A phenylalanine on a helix, with methionines, serines and acidic side chains nearby, marks this site on the response regulatory domain of the Helicobacter pylori chemotaxis protein CheV1.

The target sequence: CVLLADDSPSVLKTMQMILDKLGVKHIDFINGKTLLEHLFNPTTDVSNIGLIITDLEMPEASGFEVIKQVKNNPLTSKIPIVVNSSMSGSSNEDMARSLKADDFISKSNPKDIQRVVKQFLE

The starting design, a 70-residue minibinder: SLEEVERGINTVFDTFVALNRIVAALERLEKRYLNSGRYREANRVRRKIEGIERILDVLVRIFKALLALQ

This is the structural model for those sequences.
């Protein structure tokens, strides 16, 4: 199962279509706060989550906060996190990687979604 | 002290996120100026963005240095 977070409905729709075509189950979130609430809910089976794809600029909780909280918790730290960003500057990638994000891809190239799904789920 | 290092990490992180949100707001303002043909105002906003981005780069370097002390 893939967790998707992006505050843009059109970006989420594009990612949903790609994952549906690949036959990959996913749960979608419009902000980082609701993703974190789901992930850290005691009823959530974390072992079923194989990848998180997150935007950086989201209301409530930024993608940087998502990376930080997931990677700092031993129960979730092994879940791969890929940032899907509009590429607004080199410091954003540097910060994400310093927080231990596993990859950083551009929203301008949606083929990268298929690549990272195959890389991290296989 | 390790307590001081941890507080510094958290402060730098919070500052980076806050400034990043300011850049996003300025980018929206720049877009509004461009869409209304106010190119001189758009350029002034772009220069402010560039200044903040240099600060963001410094914050990342400090963040990495603090992580190395843990």
């Amino acid at each position: 199962c893939v967790l998707l977070a992006d505050d843009s409905p059109s970006v989420l729709k594009t990612m949903q279509m790609i994952l549906d075509k690949l036959g990959v189950k996913h749960i979608d979130f419009i902000n980082g706060k609701t993703l974190l609430e789901h992930l850290f809910n005691p009823t959530t089976d974390v072992s079923n989550i194989g990848l998180i794809i997150t935007d950086l600029e989201m209301p409530e909780a930024s993608g940087f906060e998502v990376i930080k909280q997931v990677k700092n918790n031993p129960l979730t730290s092994k879940i791969p996190i890929v940032v899907n960003s509009s590429m607004s500057g080199s410091s954003n990638e540097d910060m994400a990687r310093s927080l231990k994000a596993d990859d950083f891809i551009s929203k301008s190239n949606p083929k990268d979604i298929q690549r990272v799904v195959k890389q991290f789920l296989e | 002290s390790l307590e001081e290092v941890e507080r510094g990490i958290n402060t730098v992180f919070d500052t980076f996120v806050a400034l990043n949100r300011i850049v996003a707001a300025l980018e929206r303002l720049e877009k509004r100026y461009l869409n209304s043909g106010r190119y001189r105002e758009a350029n002034r906003v772009r220069r402010k963005i560039e200044g903040i981005e240099r600060i963001l780069d410094v914050l990342v370097r400090i963040f990495k240095a603090l992580l190395a002390l843990q």

All structures here are computed, and every verdict on binding is a prediction from a modelled interface, not a measurement.

At the start, Phe13, Phe16 and Val17 on the binder's first helix gather around the target's Phe64, while Val60 and Phe63 on its second helix rest against the target's Met95. Each round makes a substitution in the reference, meaning the best design so far, and is judged against it.

Round 1. What happens on changing Glu27 to Tyr in the binder's first helix?

Result: The substitution is predicted to be neutral. Glutamate only grazes the target's Ser88, whereas tyrosine lies against its Met87. The new contact brings no evident gain, so the reference stands.

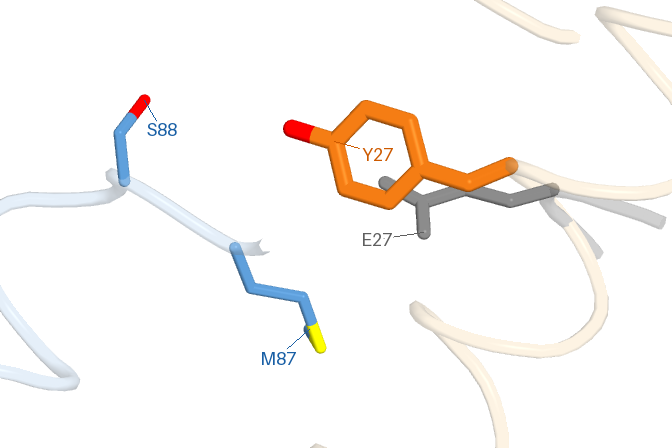
Glu27 to Tyr, with the old side chain in gray, the new one in orange, and the target's Met87 and Ser88 in blue. Only one of the repeated predictions is pictured each time, with dashes for its possible hydrogen bonds; the discussion ignores those that don't recur across predictions.

Round 2. How does Phe13 to Tyr, also in the first helix, fare?

Result: It is predicted to be tolerated, with no advantage, and is not kept. The ring still meets the target's Phe64, Lys68 and Leu99, and adds hydrogen bonds to its Glu65. These may only repay the cost of taking the hydroxyl out of water.

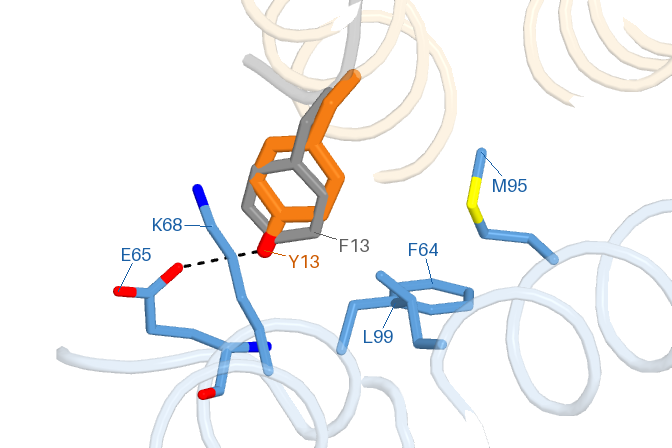
Phe13 to Tyr, with the target's Phe64, Glu65, Lys68, Met95 and Leu99.

Round 3. What about Phe13 to Gln?

Result: Predicted affinity falls sharply, and Phe13 stays. Glutamine cannot be placed reliably, so its contacts are unknown. Since both aromatic residues serve here, losing the ring against the target's Phe64, Lys68 and Leu99 is the likely cause.

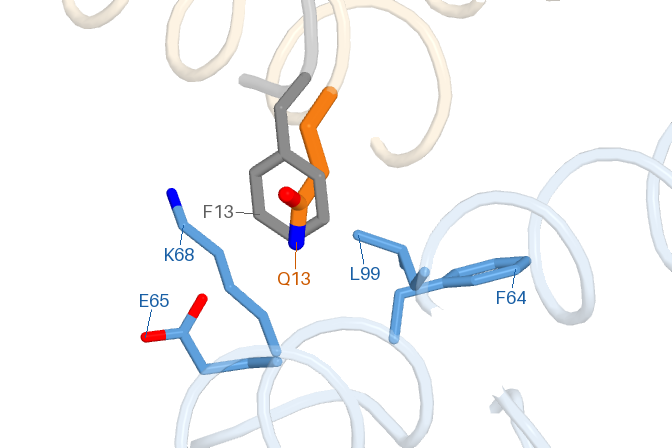
Phe13 to Gln, with the target's Phe64, Glu65, Lys68 and Leu99.

Round 4. What does Asn20 to Phe do in the first helix?

Result: Predicted binding is much stronger, and this design becomes the reference. Asparagine offers a hydrogen bond to the target's Asn92, while phenylalanine nestles among its Leu56, Glu57, Phe64, Met87 and Asn92, probably burying much more nonpolar surface. The binder's Arg28 also gains a salt bridge to the target's Glu57.

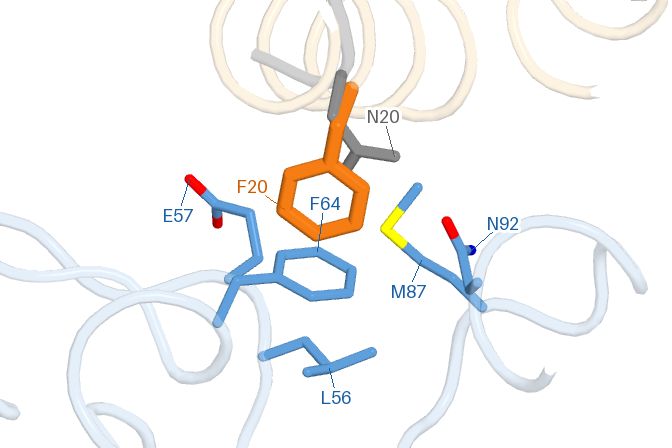
Asn20 to Phe, with the target's Leu56, Glu57, Phe64, Met87 and Asn92.

Round 5. In the second helix, what follows from Glu53 to Ile?

Result: The modelled interaction gets weaker, so the substitution is dropped. Glutamate skims the target's Gly89 and Ser91, but isoleucine finds no lasting partner, perhaps because it suits this polar edge poorly. Other contacts shift, and the binder's Val23 leaves the target's Met87.

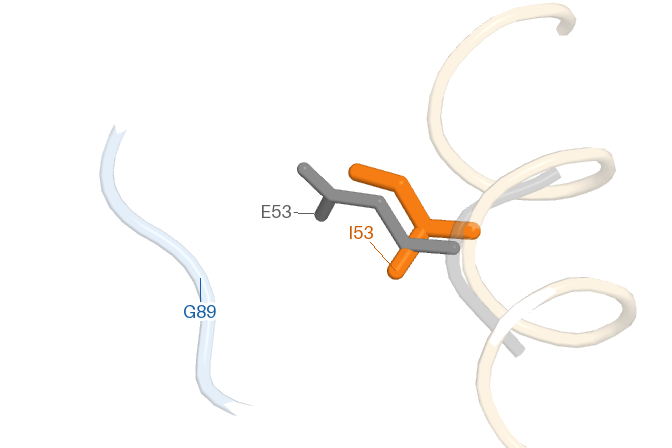
Glu53 to Ile, with the target's Gly89.

Round 6. What is the effect of Leu56 to Phe in the binder's second helix?

Result: It is predicted to be very damaging, and leucine stays. The ring presses on the target's Ser91, which leucine only brushes, but the binder's Phe16, Arg21 and Val23 lose contacts with the target's Ser91, Glu57 and Met87, respectively. The extra bulk may push the first helix out of position.

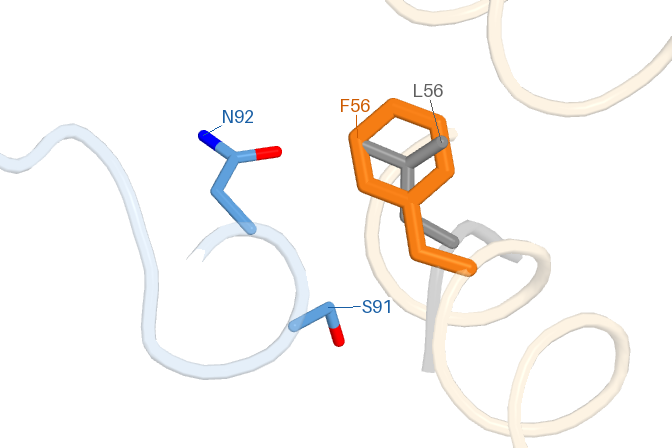
The binder's Leu56 to Phe, with the target's Ser91 and Asn92.

Round 7. Back in the first helix, how does Phe20 to Asp compare?

Result: Predicted affinity falls, leaving the reference unchanged. Aspartate hydrogen-bonds to the target's Asn92, but gives up the ring's broad packing and sets a negative charge beside the target's Glu57, which loses its salt bridge to the binder's Arg21. Lost packing and repulsion probably both contribute.

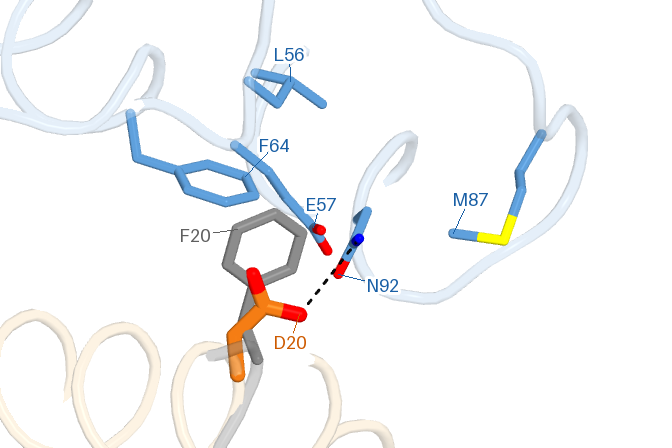
Phe20 to Asp, with the target's Leu56, Glu57, Phe64, Met87 and Asn92.

Round 8. And Phe20 to Glu?

Result: Predicted binding is far weaker, so Phe20 remains. Glutamate leans on the target's Asn92 and again brings like charge near its Glu57, which again parts from the binder's Arg21. The binder's Glu27 now approaches that same acid, possibly deepening the penalty.

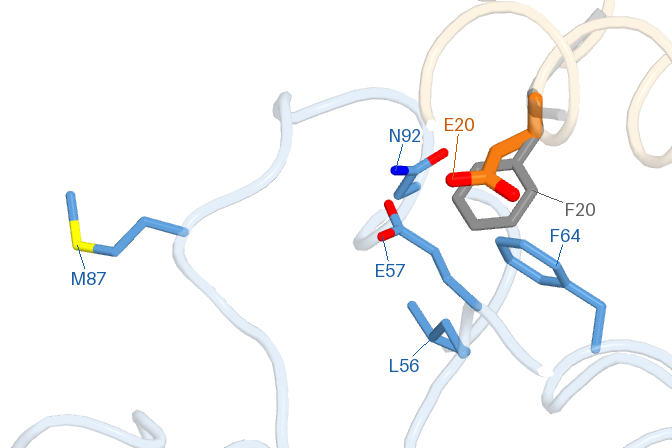
Phe20 to Glu, with the target's Leu56, Glu57, Phe64, Met87 and Asn92.

Round 9. What comes of Phe63 to Met in the second helix?

Result: The modelled interaction is about as strong as before, and the reference holds. Phenylalanine covers the target's Met95, Ser98 and Leu99, while methionine reaches only Met95. That nonpolar contact may suffice, perhaps helped by a new hydrogen bond from the binder's Asn10 to the target's Lys68.

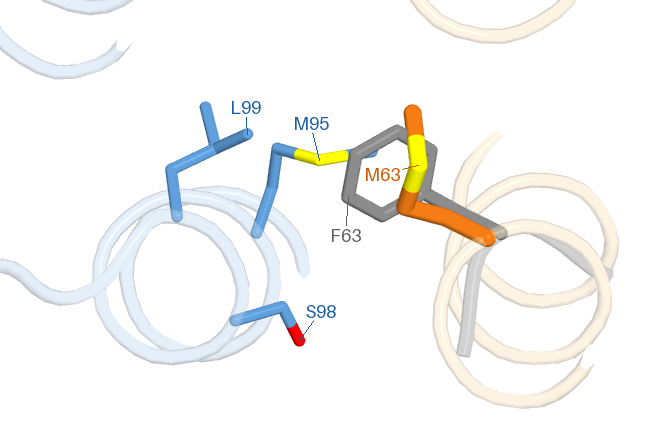
Phe63 to Met, with the target's Met95, Ser98 and Leu99.

Round 10. How does the design respond to Arg21 to Asn in the first helix?

Result: The substitution is predicted to be deleterious and is set aside. Arginine forms a salt bridge with the target's Glu57 and a hydrogen bond to the backbone of its Met58. Asparagine holds neither, presumably because it lacks both the charge and the reach.

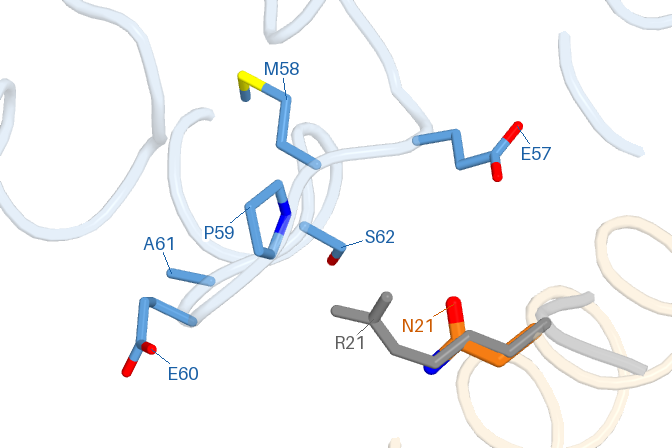
Arg21 to Asn, with the target's loop from Glu57 through Ser62.

Round 11. What does Phe63 to Asn bring?

Result: Predicted binding is weaker, and Phe63 stays. Asparagine still touches the target's Met95 and hydrogen-bonds to its Ser98, but no longer reaches its Leu99. Methionine gives up that contact too and is tolerated, so polarity or smaller size is the likelier problem.

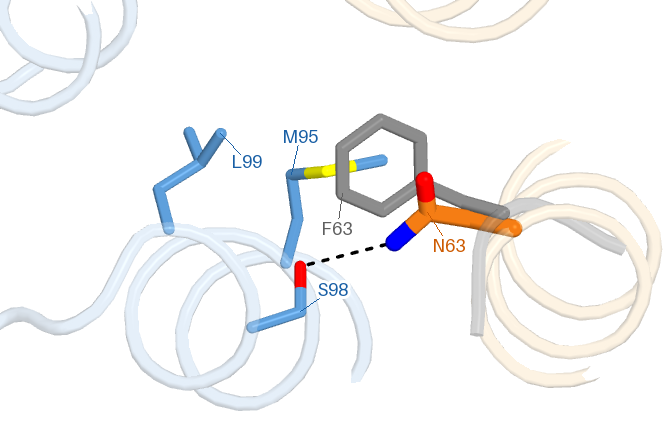
Phe63 to Asn, with the target's Met95, Ser98 and Leu99.

Round 12. Near the binder's C terminus, what about Leu67 to Gly?

Result: It is predicted to be neutral and is not carried forward. Leucine has only a glancing contact with the target's Ser98 and glycine has no stable one, suggesting that this side chain adds little to the interface.

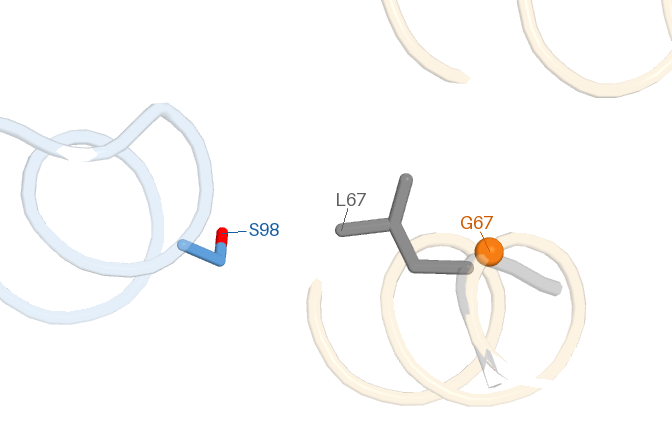
Leu67 to Gly, with the target's Ser98.

Round 13. How does Glu53 to Gln turn out?

Result: Predicted affinity rises, and Gln53 joins Phe20 in the reference. Faint contacts with the target's Gly89 and Ser91 give way to a hydrogen bond with its Ser88, although the binder's Asp57 loses a backbone hydrogen bond to the target's Ser91. Isoleucine also removes the charge yet fares worse, so the amide's hydrogen bonding probably matters.

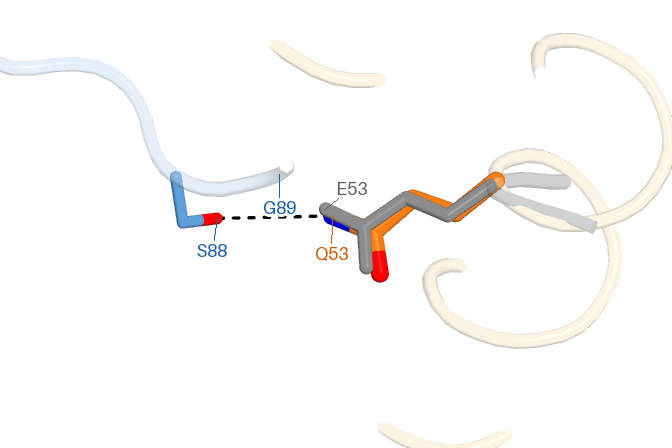
Glu53 to Gln, with the target's Ser88 and Gly89.

Round 14. What happens with Phe63 to Pro?

Result: The modelled interaction gets much weaker, and the reference is retained. Proline keeps none of the ring's packing against the target's Met95, Ser98 and Leu99, and the binder's Val60 slips off the target's Ser91. Having no backbone amide hydrogen, proline may also distort the helix.

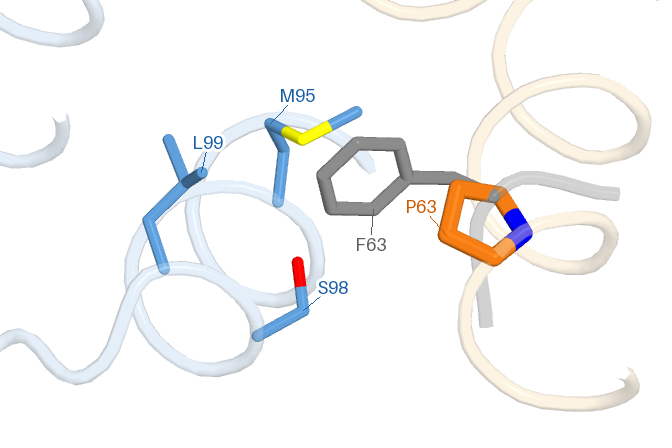
Phe63 to Pro, with the target's Met95, Ser98 and Leu99.

Round 15. What does Asp57 to Ala do in the binder's second helix?

Result: It is predicted to be advantageous and enters the reference. Aspartate scarcely meets the target's Ser90 and Ser91, whereas with alanine the backbone hydrogen bond to Ser91 returns. Alanine's preference for helices may help, as may removing a charge that lies near the target's Asp94 in the starting design.

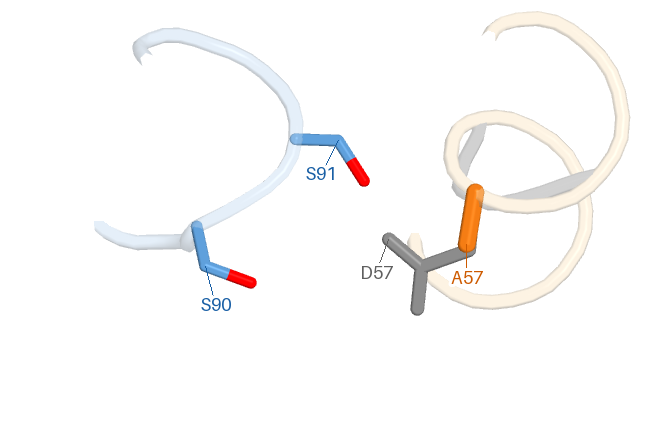
The binder's Asp57 to Ala, with the target's Ser90 and Ser91.

Round 16. In the first helix, how does Arg28 to Lys fare?

Result: Predicted affinity is essentially unchanged, and arginine stays. Its salt bridge with the target's Glu57 dwindles to a light touch with lysine, so this bridge appears dispensable.

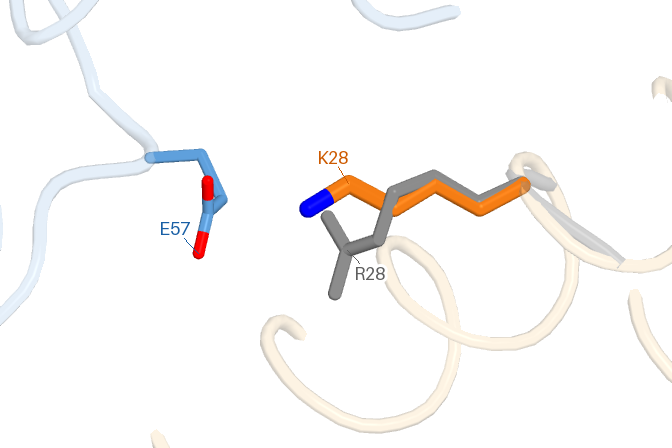
Arg28 to Lys, with the target's Glu57.

The best design of the series carries Asn20 to Phe, Glu53 to Gln and Asp57 to Ala. Its predicted binding is far stronger than the starting design's, and its interface is modelled with confidence.

Its sequence: SLEEVERGINTVFDTFVALFRIVAALERLEKRYLNSGRYREANRVRRKIEGIQRILAVLVRIFKALLALQ

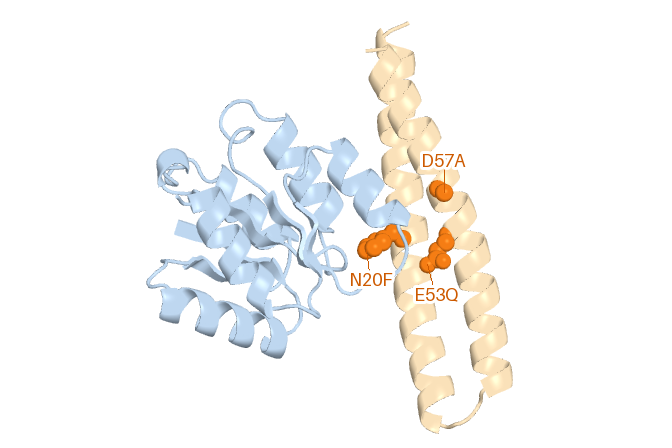
The whole final complex, with the target in pale blue, the binder in pale orange and the side chains that differ from the start as orange spheres.

What, then, does this target want from a binder?

The predictions favor aromatic rings at binder positions 13 and 20, around the target's Phe64, and a sizeable nonpolar residue, phenylalanine or methionine, at position 63 against its Met95. The binder's Phe16, Val17 and Val60 complete this surface, though no round tests them. At the rim, the models prefer arginine at binder position 21 for the target's Glu57 and Met58, glutamine at 53 for its Ser88, and alanine over aspartate at 57 beside its Ser91. Binder positions 27, 28 and 67 tolerate the substitutions tried.

On the binder, the predictions argue against acids at 20, glutamine at 13, asparagine at 21 or 63, isoleucine at 53, a bulky ring at 56 and proline at 63.